Interviewer: One residue stands out at this site: a strand tyrosine that offers a binder both a greasy ring and a polar hydroxyl. It belongs to the penicillinase repressor from Butyrivibrio, a member of a family of DNA-binding proteins that keep resistance genes switched off. The binder is a nanobody, and both chains are numbered sequentially as shown.

Target sequence: MTKEEMLPSESEWMIMETLWRCGHDLTSAQICDKLPKSSTMTQRMVRVLINRLCKKGMLTYTIDPDDSRVYHYMPVKSREECRKAKSSAFAESFFEGNRLSAAFTLLDTGNLSDDQIKELENILSRAKKNK

Starting nanobody: QVQLQESGGGLVQPGGSLRLSCAASGLTSDDYDMSWYRQAPGKERELVATTGVIGGQTQYADSVKGRFTISRDNAKNTVSLQMNSLKPEDTAVYYCNLNELLDGETDSYWGQGTQVTVSS

The two are predicted to dock like this:
Amino acid sequence: MTKEEMLPSESEWMIMETLWRCGHDLTSAQICDKLPKSSTMTQRMVRVLINRLCKKGMLTYTIDPDDSRVYHYMPVKSREECRKAKSSAFAESFFEGNRLSAAFTLLDTGNLSDDQIKELENILSRAKKNK
Amino acid sequence: QVQLQESGGGLVQPGGSLRLSCAASGLTSDDYDMSWYRQAPGKERELVATTGVIGGQTQYADSVKGRFTISRDNAKNTVSLQMNSLKPEDTAVYYCNLNELLDGETDSYWGQGTQVTVSS
């Protein structure tokens, strides 16, 4: 199983975002209720995806003390950890691991605002200081 | 059909030990959680300990922490509960529970129960 296969899929990412945004544990029913209204996922699909995320080490859970069939889920990996891993997998898959080539391609997809240019300059400045 | 077979109950003096075992057969999924519950006379059934295959946290009731240890043998689909420093309050029927997760459904199975009696 590849590193990319162990990362959240697009549908699984929606579940992760729901939990990261909420900041506390949620049941599968609560996750389903909090998904974007554009989502067409059924509660059964949500439970399948949650189970996959648990097997990938992205979620953990406790069992409700009053109802043995109710599970309370929480994330194991942070949003930033997952973003970093996805970005690395993207560069490996499409740019032969060349992170700079991948970054340039993303930057070329549209016009950068003045604020975005300033943020890039700050990032480059910090990188120069750390040499 | 999932079937659960408990063993290891009995009569023991306060401060003694017992080891419960529960073996599962008929599983159709590798994704399942096993737990021990207990029910004392006149009381509601309560969670004692649980352990999960799917990345769930090991849990213990506050009343048994430090005295009971749940363990799991995945090769034999067996869960055990080592019960040390037993107290009269631990007297109950102990039930094995298995939650099997398949295709977004959770099917819950229960054993017949095994009696644990702690008496001086």

Which tyrosine is it, and what surrounds it?

Designer: It is the target's Y61. Beside it on the strands are T60, T62, I63 and Y71; nearby helices supply R44, R47, V48, N51, C54 and K55, and loops add P65, S68 and R69. In the starting model, the binder's D33 hydrogen-bonds to Y61 and Y71, while its D31 forms a salt bridge with K55. Everything here, structures and outcomes alike, is a computed estimate that only experiments could confirm.

Interviewer: Take the first mutant: G52A + I54V + G55N + Q57R, all in CDR2. How does it do?

Designer: Predicted binding is reduced, so the start remains the best design so far. Q57 originally pairs backbone to backbone with Y61 and rests against T62; R57 makes only light contact with that strand. V54 leaves Y61 for C54, A52 gains contact with Y61, and N55 still hydrogen-bonds to T60. The weakened hold at position 57 may matter most, but four swaps together can't prove it.

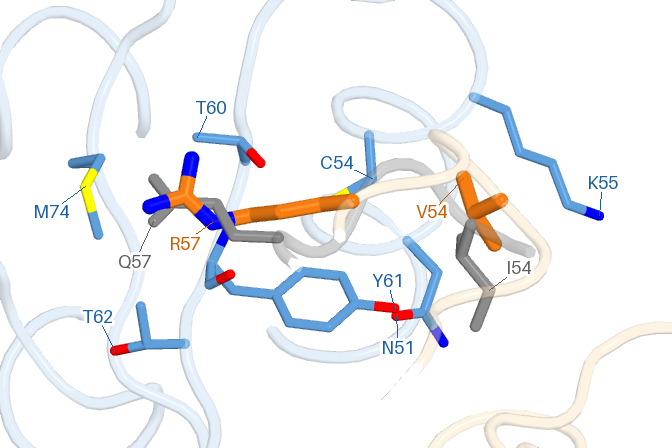
I54V and Q57R near target residues N51, C54, K55, T60, Y61 and T62, with the old side chains gray, the new ones orange and the target's residues blue. These views use one predicted model apiece and draw its polar contacts as dashes; some don't hold up in repeat predictions, and the text doesn't count them.

Interviewer: Next is Q57S + D103Y + G104W + E105D, one swap in CDR2 and three in CDR3.

Designer: Predicted affinity falls sharply, and the start stays in place. The model can't settle on how this mutant docks, so there are no new contacts to interpret. At stake are Q57's contacts with Y61 and T62, backbone hydrogen bonds from D103 to R44 and from G104 to R47, and E105's salt bridge with R44. Putting bulky tryptophan where glycine sat is one plausible problem, though the swaps can't be separated.

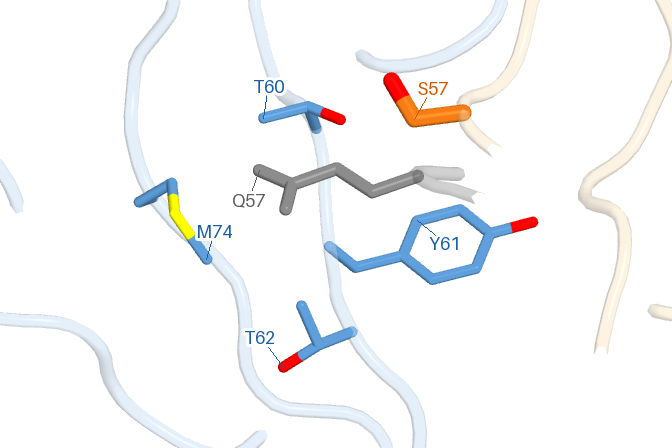
Q57S, with the variant laid onto the earlier design's pose, near target residues T60, Y61 and T62.

Interviewer: What about I54H + N99H + G104W + S108W, which brings in several aromatic side chains?

Designer: It is expected to be a weaker binder, and isn't carried forward. There are real gains: H99 bonds to Y61 and Y71, W104 reaches V48, and W108 both stacks against and hydrogen-bonds to Y71. But D33 loses its contacts with Y71 and its packing against Y61, and G104's backbone bond to R47 disappears. The new aromatic contacts probably don't repay those losses, though no single swap can be blamed.

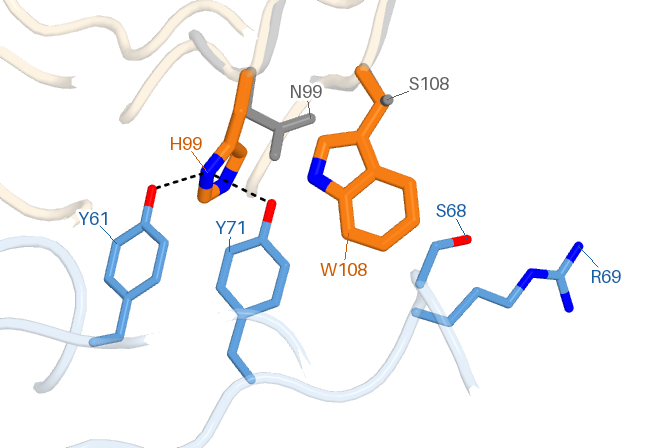
N99H and S108W, with the old binder laid onto the new pose, near target residues Y61, S68, R69 and Y71.

Interviewer: Now a single swap, T50L, in CDR2. T50 lies close to I63 on the target.

Designer: This one is expected to reduce affinity, so the start holds its place. L50 does gain a greasy contact with I63, which T50 only grazes. In exchange, Q57 loses its backbone pairing with Y61 and its contact with T62, and Q59 no longer rests on I63. The larger side chain likely disturbs its neighbours more than it helps.

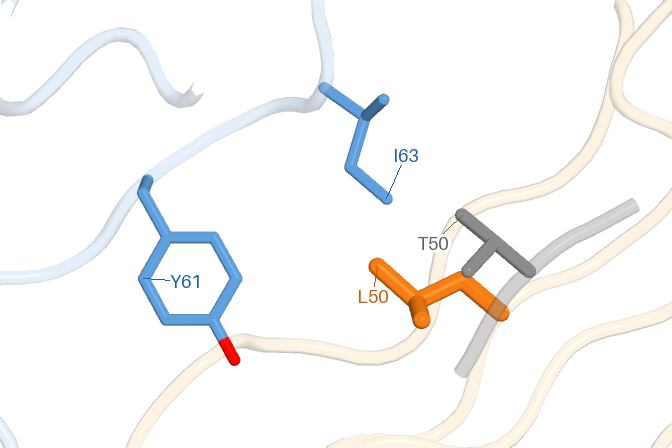
T50L near target residues Y61 and I63.

Interviewer: D33S is also a single swap, this time in CDR1. Does serine stand in for aspartate?

Designer: No, predicted binding is greatly reduced, and D33 stays. The aspartate hydrogen-bonds to both Y61 and Y71 and lies against their rings. With serine, the model finds no docking arrangement it trusts. Serine is polar too, but it is smaller and carries no charge, so it probably can't serve both tyrosines as aspartate does.

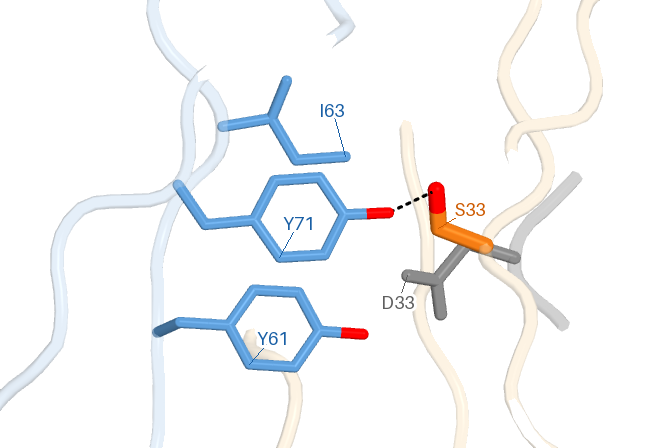
D33S near target residues Y61, I63 and Y71.

Interviewer: Then D31N + D33I + Q59K + G104V, spread across all three CDRs.

Designer: Predicted affinity drops by a large margin, leaving the best design so far unchanged. Again the docking is too uncertain to read. D31N removes the negative charge that pairs with K55, and D33I replaces a hydrogen-bonding side chain with one that can't bond to the tyrosines. Q59, which bonds to the backbone of I63, and G104 change as well. Losing D33 could be enough, given the D33S result, but this mutant doesn't isolate it.

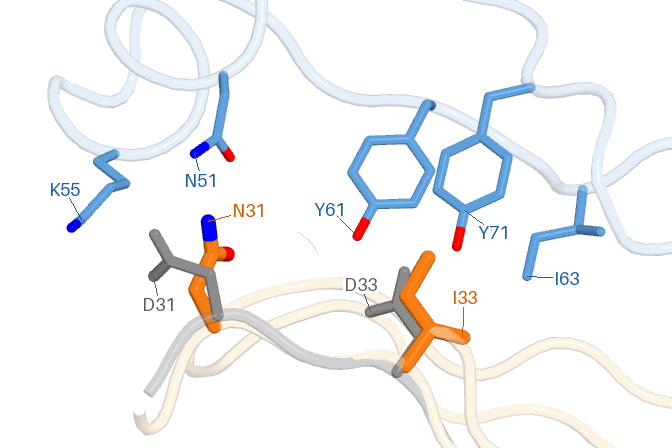
D31N and D33I, with the variant laid onto the earlier design's pose, near target residues N51, K55, Y61, I63 and Y71.

Interviewer: Next, T106I alone. T106 is in CDR3 and has no steady contact with the target.

Designer: Predicted binding is improved, and this mutant becomes the best design so far. I106 now lies against the ring of Y71, where threonine contributed little. A larger, greasier side chain beside an aromatic ring is a sensible explanation, and as the only swap, T106I earns the credit.

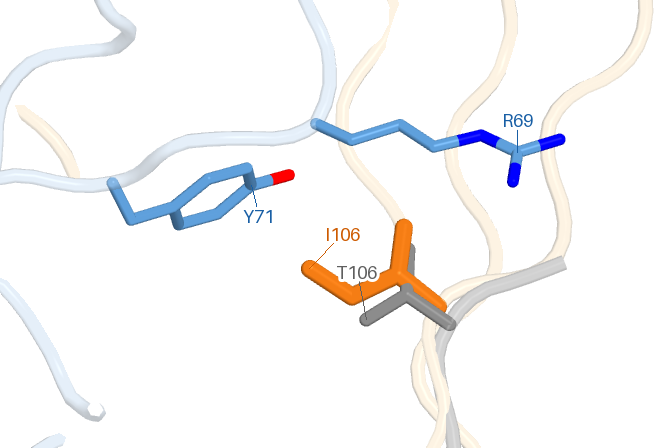
T106I near target residues R69 and Y71.

Interviewer: Building on that, D33I + G55L + G56L + S108W puts large hydrophobic side chains at four positions.

Designer: It is expected to be a much weaker binder, so the T106I design is kept. The model gives no dependable placement. D33's bonds to Y61 and Y71 are at risk, along with G55's backbone bond to T60 and S108's contact with R69. Isoleucine can't replace aspartate's hydrogen bonds, which probably hurts, but the two leucines and the tryptophan may also be to blame.

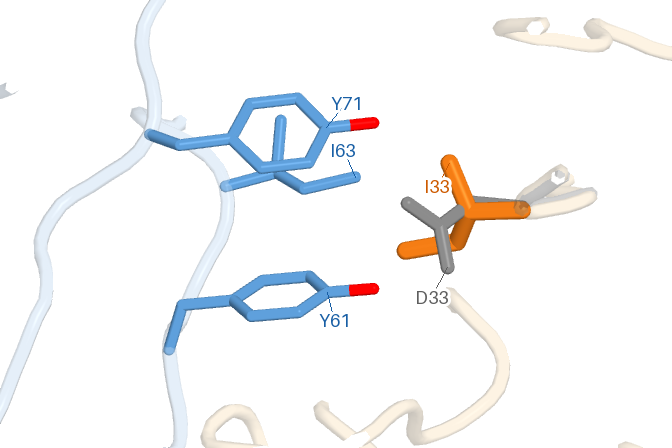
D33I, with the variant laid onto the earlier design's pose, near target residues Y61, I63 and Y71.

Interviewer: And V53S + I54V + L101I + D103S, with two swaps in CDR2 and two in CDR3?

Designer: Predicted affinity rises, and all four swaps are carried forward. The direct changes look modest: S53 brushes Y61, V54 keeps K55 but gives up Y61, and I101 touches N51 and Y71 as lightly as leucine did. S103 keeps the bond to R44, which comes from the backbone. Nearby, G55 gains a backbone pairing with Y61, and Q57 gains a hydrogen bond to T60. Those gains may explain the improvement, but credit can't be assigned to any one swap.

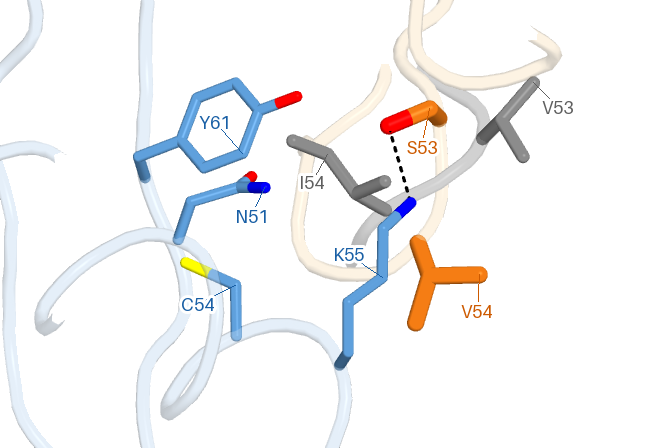
V53S and I54V near target residues N51, C54, K55 and Y61.

Interviewer: Now G52I + G55N + T58E + S103D, the last of which restores the original aspartate.

Designer: The mutant is expected to enhance affinity, and it takes over as the best design so far. I52 settles against Y61, V54 now reaches Y61 and C54, and Q57 adds a bond to the backbone of Y61. N55 bonds to T60, though the backbone pairing between G55 and Y61 is lost, as are D31's bond to N51 and V54's contact with K55. E58 has no steady contact, and D103 makes the same backbone bond to R44 as serine did. Extra greasy contact with Y61 is a likely contributor, not an isolated one.

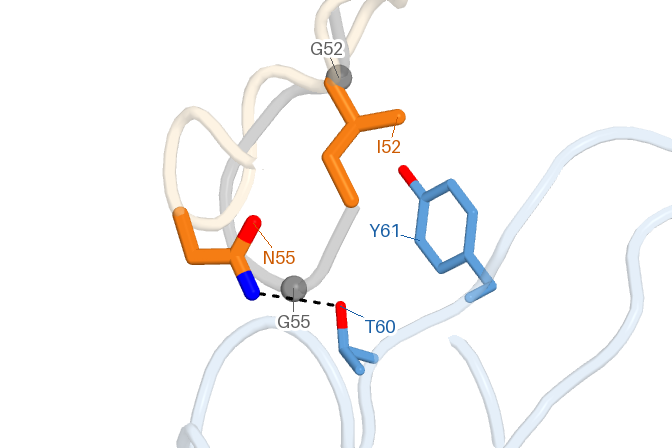
G52I and G55N, with the old binder laid onto the new pose, near target residues T60 and Y61.

Interviewer: G104K is a single swap in CDR3, close to the target's arginines. What happens?

Designer: Predicted binding is reduced, and G104 is retained. K104 sits against R44, placing like charges side by side, and the backbone bond to R47 is gone. E105 loses its salt bridge with R47, and Q57 loses its bonds to T60 and Y61. A new backbone bond from L102 to N51 doesn't make up the difference. Charge repulsion is the likeliest reason.

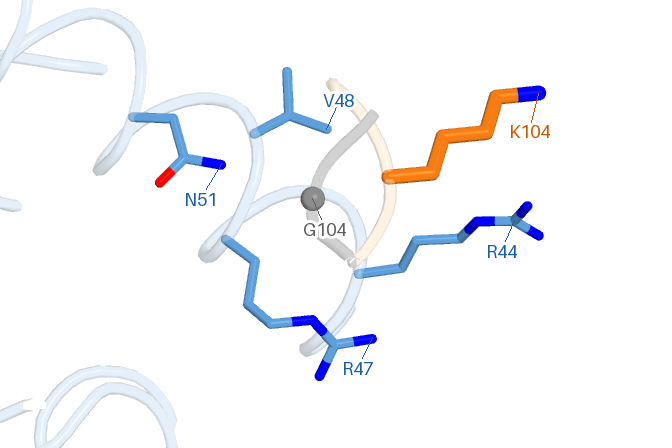
G104K near target residues R44, R47, V48 and N51.

Interviewer: What about I52R + Q57R + E58T + L102I?

Designer: This is expected to be a weaker binder, so nothing is carried forward. R52 gains hydrogen bonds to N51 and Y61 but gives up isoleucine's greasy contact with Y61. R57 only skims T60, where Q57 had bonded to T60 and the backbone of Y61. N55 also loses T60, V54 loses C54, and L47 loses P65, while D31 regains N51. Positions 58 and 102 have no steady contact either way. The loss of Q57's bonds is a reasonable suspect, but not a proven one.

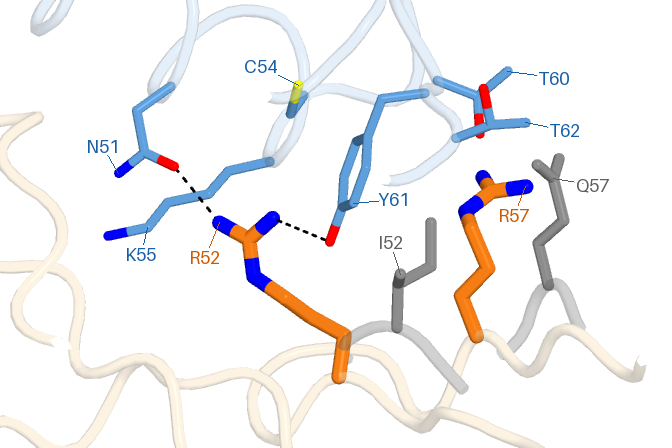
I52R and Q57R near target residues N51, C54, K55, T60, Y61 and T62.

Interviewer: D33R + T50R + G104N + I106V puts two arginines near the strands.

Designer: Predicted affinity falls a long way, and the best design so far stands. No reliable docking emerges. D33R reverses the charge at the residue that bonds to Y61 and Y71, and T50R puts a charge where T50 rests on greasy I63. Either could be damaging. The mix says little about G104N or I106V on their own.

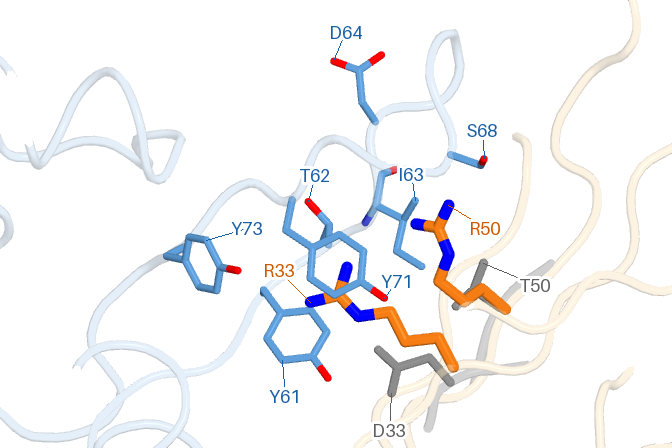
D33R and T50R, with the variant laid onto the earlier design's pose, near target residues Y61, T62, I63, S68 and Y71.

Interviewer: I106L alone trades one greasy side chain for another of the same size.

Designer: Predicted binding is essentially unchanged, so I106 is kept. L106 still lies against Y71 and adds contact with R69, including a backbone hydrogen bond. Those extras bring no predicted gain, and the contacts don't show why. The position seems to accept either side chain.

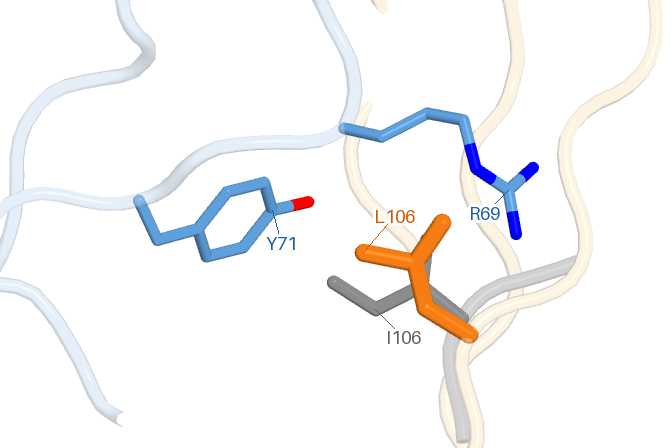
I106L near target residues R69 and Y71.

Interviewer: Then N99Q + D103E + I106W + S108Q, all in CDR3.

Designer: It is expected to reduce affinity severely, and is left behind. Here the contacts can be read. Q99 keeps its bond to the backbone of S68 but loses Y71. E103 loses the backbone bond to R44, and Q108 trades contact with R69 for a bond to S68. W106 still covers Y71 and reaches R47, so contact there isn't lacking. The lost bonds probably contribute, but they don't clearly account for so large a drop.

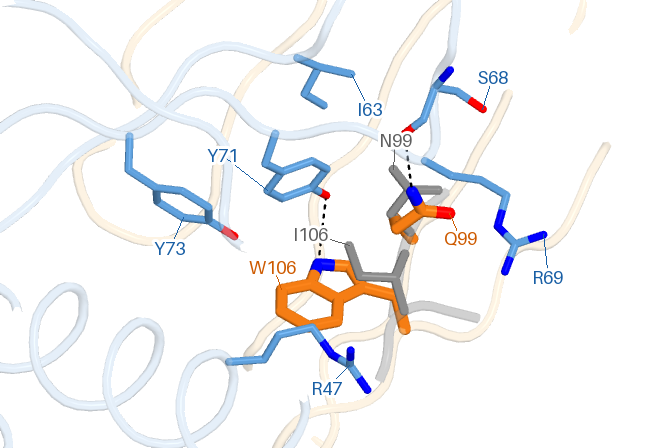
N99Q and I106W near target residues R47, I63, S68, R69 and Y71.

Interviewer: S35D + I101Y + G104S + I106A combines a CDR1 swap with three in CDR3.

Designer: Predicted binding is much reduced, with no trustworthy docking, and the best design so far is unaltered. S35D places a charge near greasy I63, and I106A shrinks the side chain that covers Y71. Both are unfavorable on simple chemical grounds, but I101Y and G104S changed too, so the cause stays open.

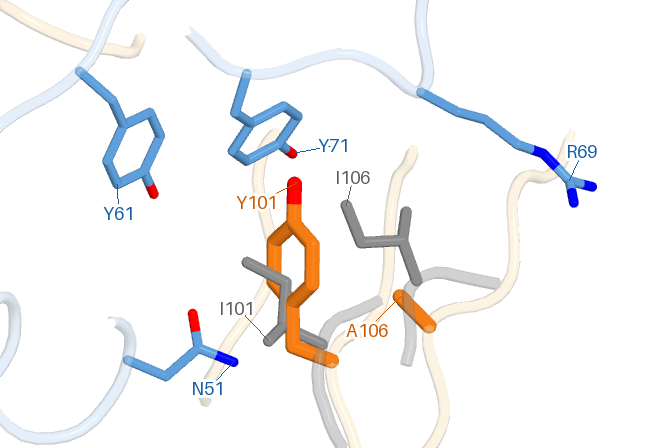
I101Y and I106A, with the variant laid onto the earlier design's pose, near target residues N51, Y61, R69 and Y71.

Interviewer: And I106N, a single polar swap at the same CDR3 position?

Designer: Predicted affinity falls, and I106 remains. Asparagine makes only faint contact with Y71, and Q57 loses its bond to the backbone of Y61. A polar side chain is probably a poor match for the ring that isoleucine covers.

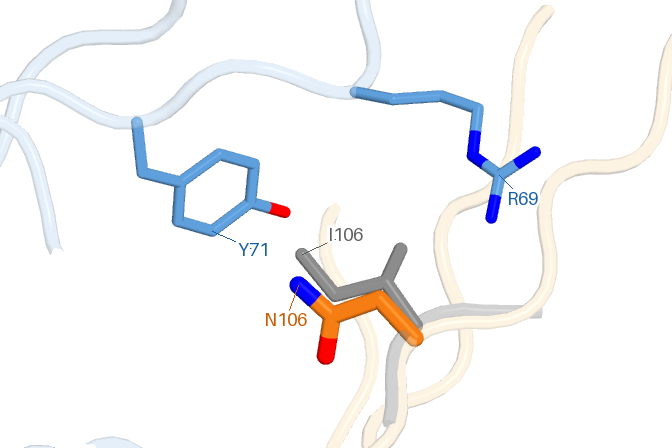
I106N near target residues R69 and Y71.

Interviewer: So which design finishes on top?

Designer: The one that emerged from G52I + G55N + T58E + S103D. Relative to the start, it carries G52I, V53S, I54V, G55N, T58E, L101I and T106I. It is predicted to bind far better than the start, though its modelled interface earns only moderate confidence.

Final design: QVQLQESGGGLVQPGGSLRLSCAASGLTSDDYDMSWYRQAPGKERELVATTISVNGQEQYADSVKGRFTISRDNAKNTVSLQMNSLKPEDTAVYYCNLNEILDGEIDSYWGQGTQVTVSS

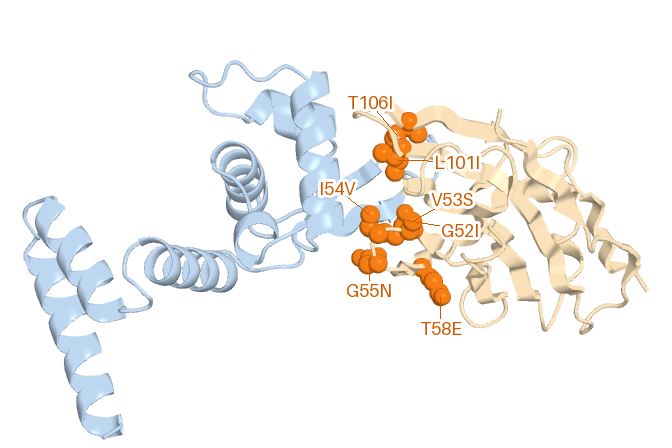
The whole final complex, with the target in pale blue, the binder in pale orange and the side chains that differ from the start as orange spheres.

Interviewer: What does this target want from a binder?

Designer: The predictions favor an aspartate at position 33, bonding to Y61 and Y71. Serine alone is costly there, and the mutants with isoleucine or arginine fare just as badly. At 106 they favor a mid-sized greasy side chain against Y71: isoleucine beats threonine, leucine matches it, and asparagine is worse. Valine, alanine and tryptophan appear only in poor mixed mutants, so their own effects are unknown.

Glycine looks best at 104. Lysine alone hurts, and every mixed mutant that replaces this glycine does worse. Threonine is favored over leucine at 50, despite leucine's extra contact with I63.

Other lessons are softer. Q57 seems worth keeping for its bonds along the T60 and Y61 strand, since arginine and serine appear only in losing mixtures. I52, V54 and N55 belong to the best design and meet Y61, C54 and T60, but none is proven alone; V54 and N55 also appear in a losing mutant. N99 bridges S68 and Y71, and its replacements occur only in weaker mixtures. At 103, aspartate and serine both keep the backbone bond to R44.

Finally, the target's R44, R47 and K55 make a positive patch. D31 and E105 suit it with negative charge, while added positive charge near the arginines is best avoided. Across the site, the predictions favor preserving the bonds to the tyrosines and the strand before adding bulk.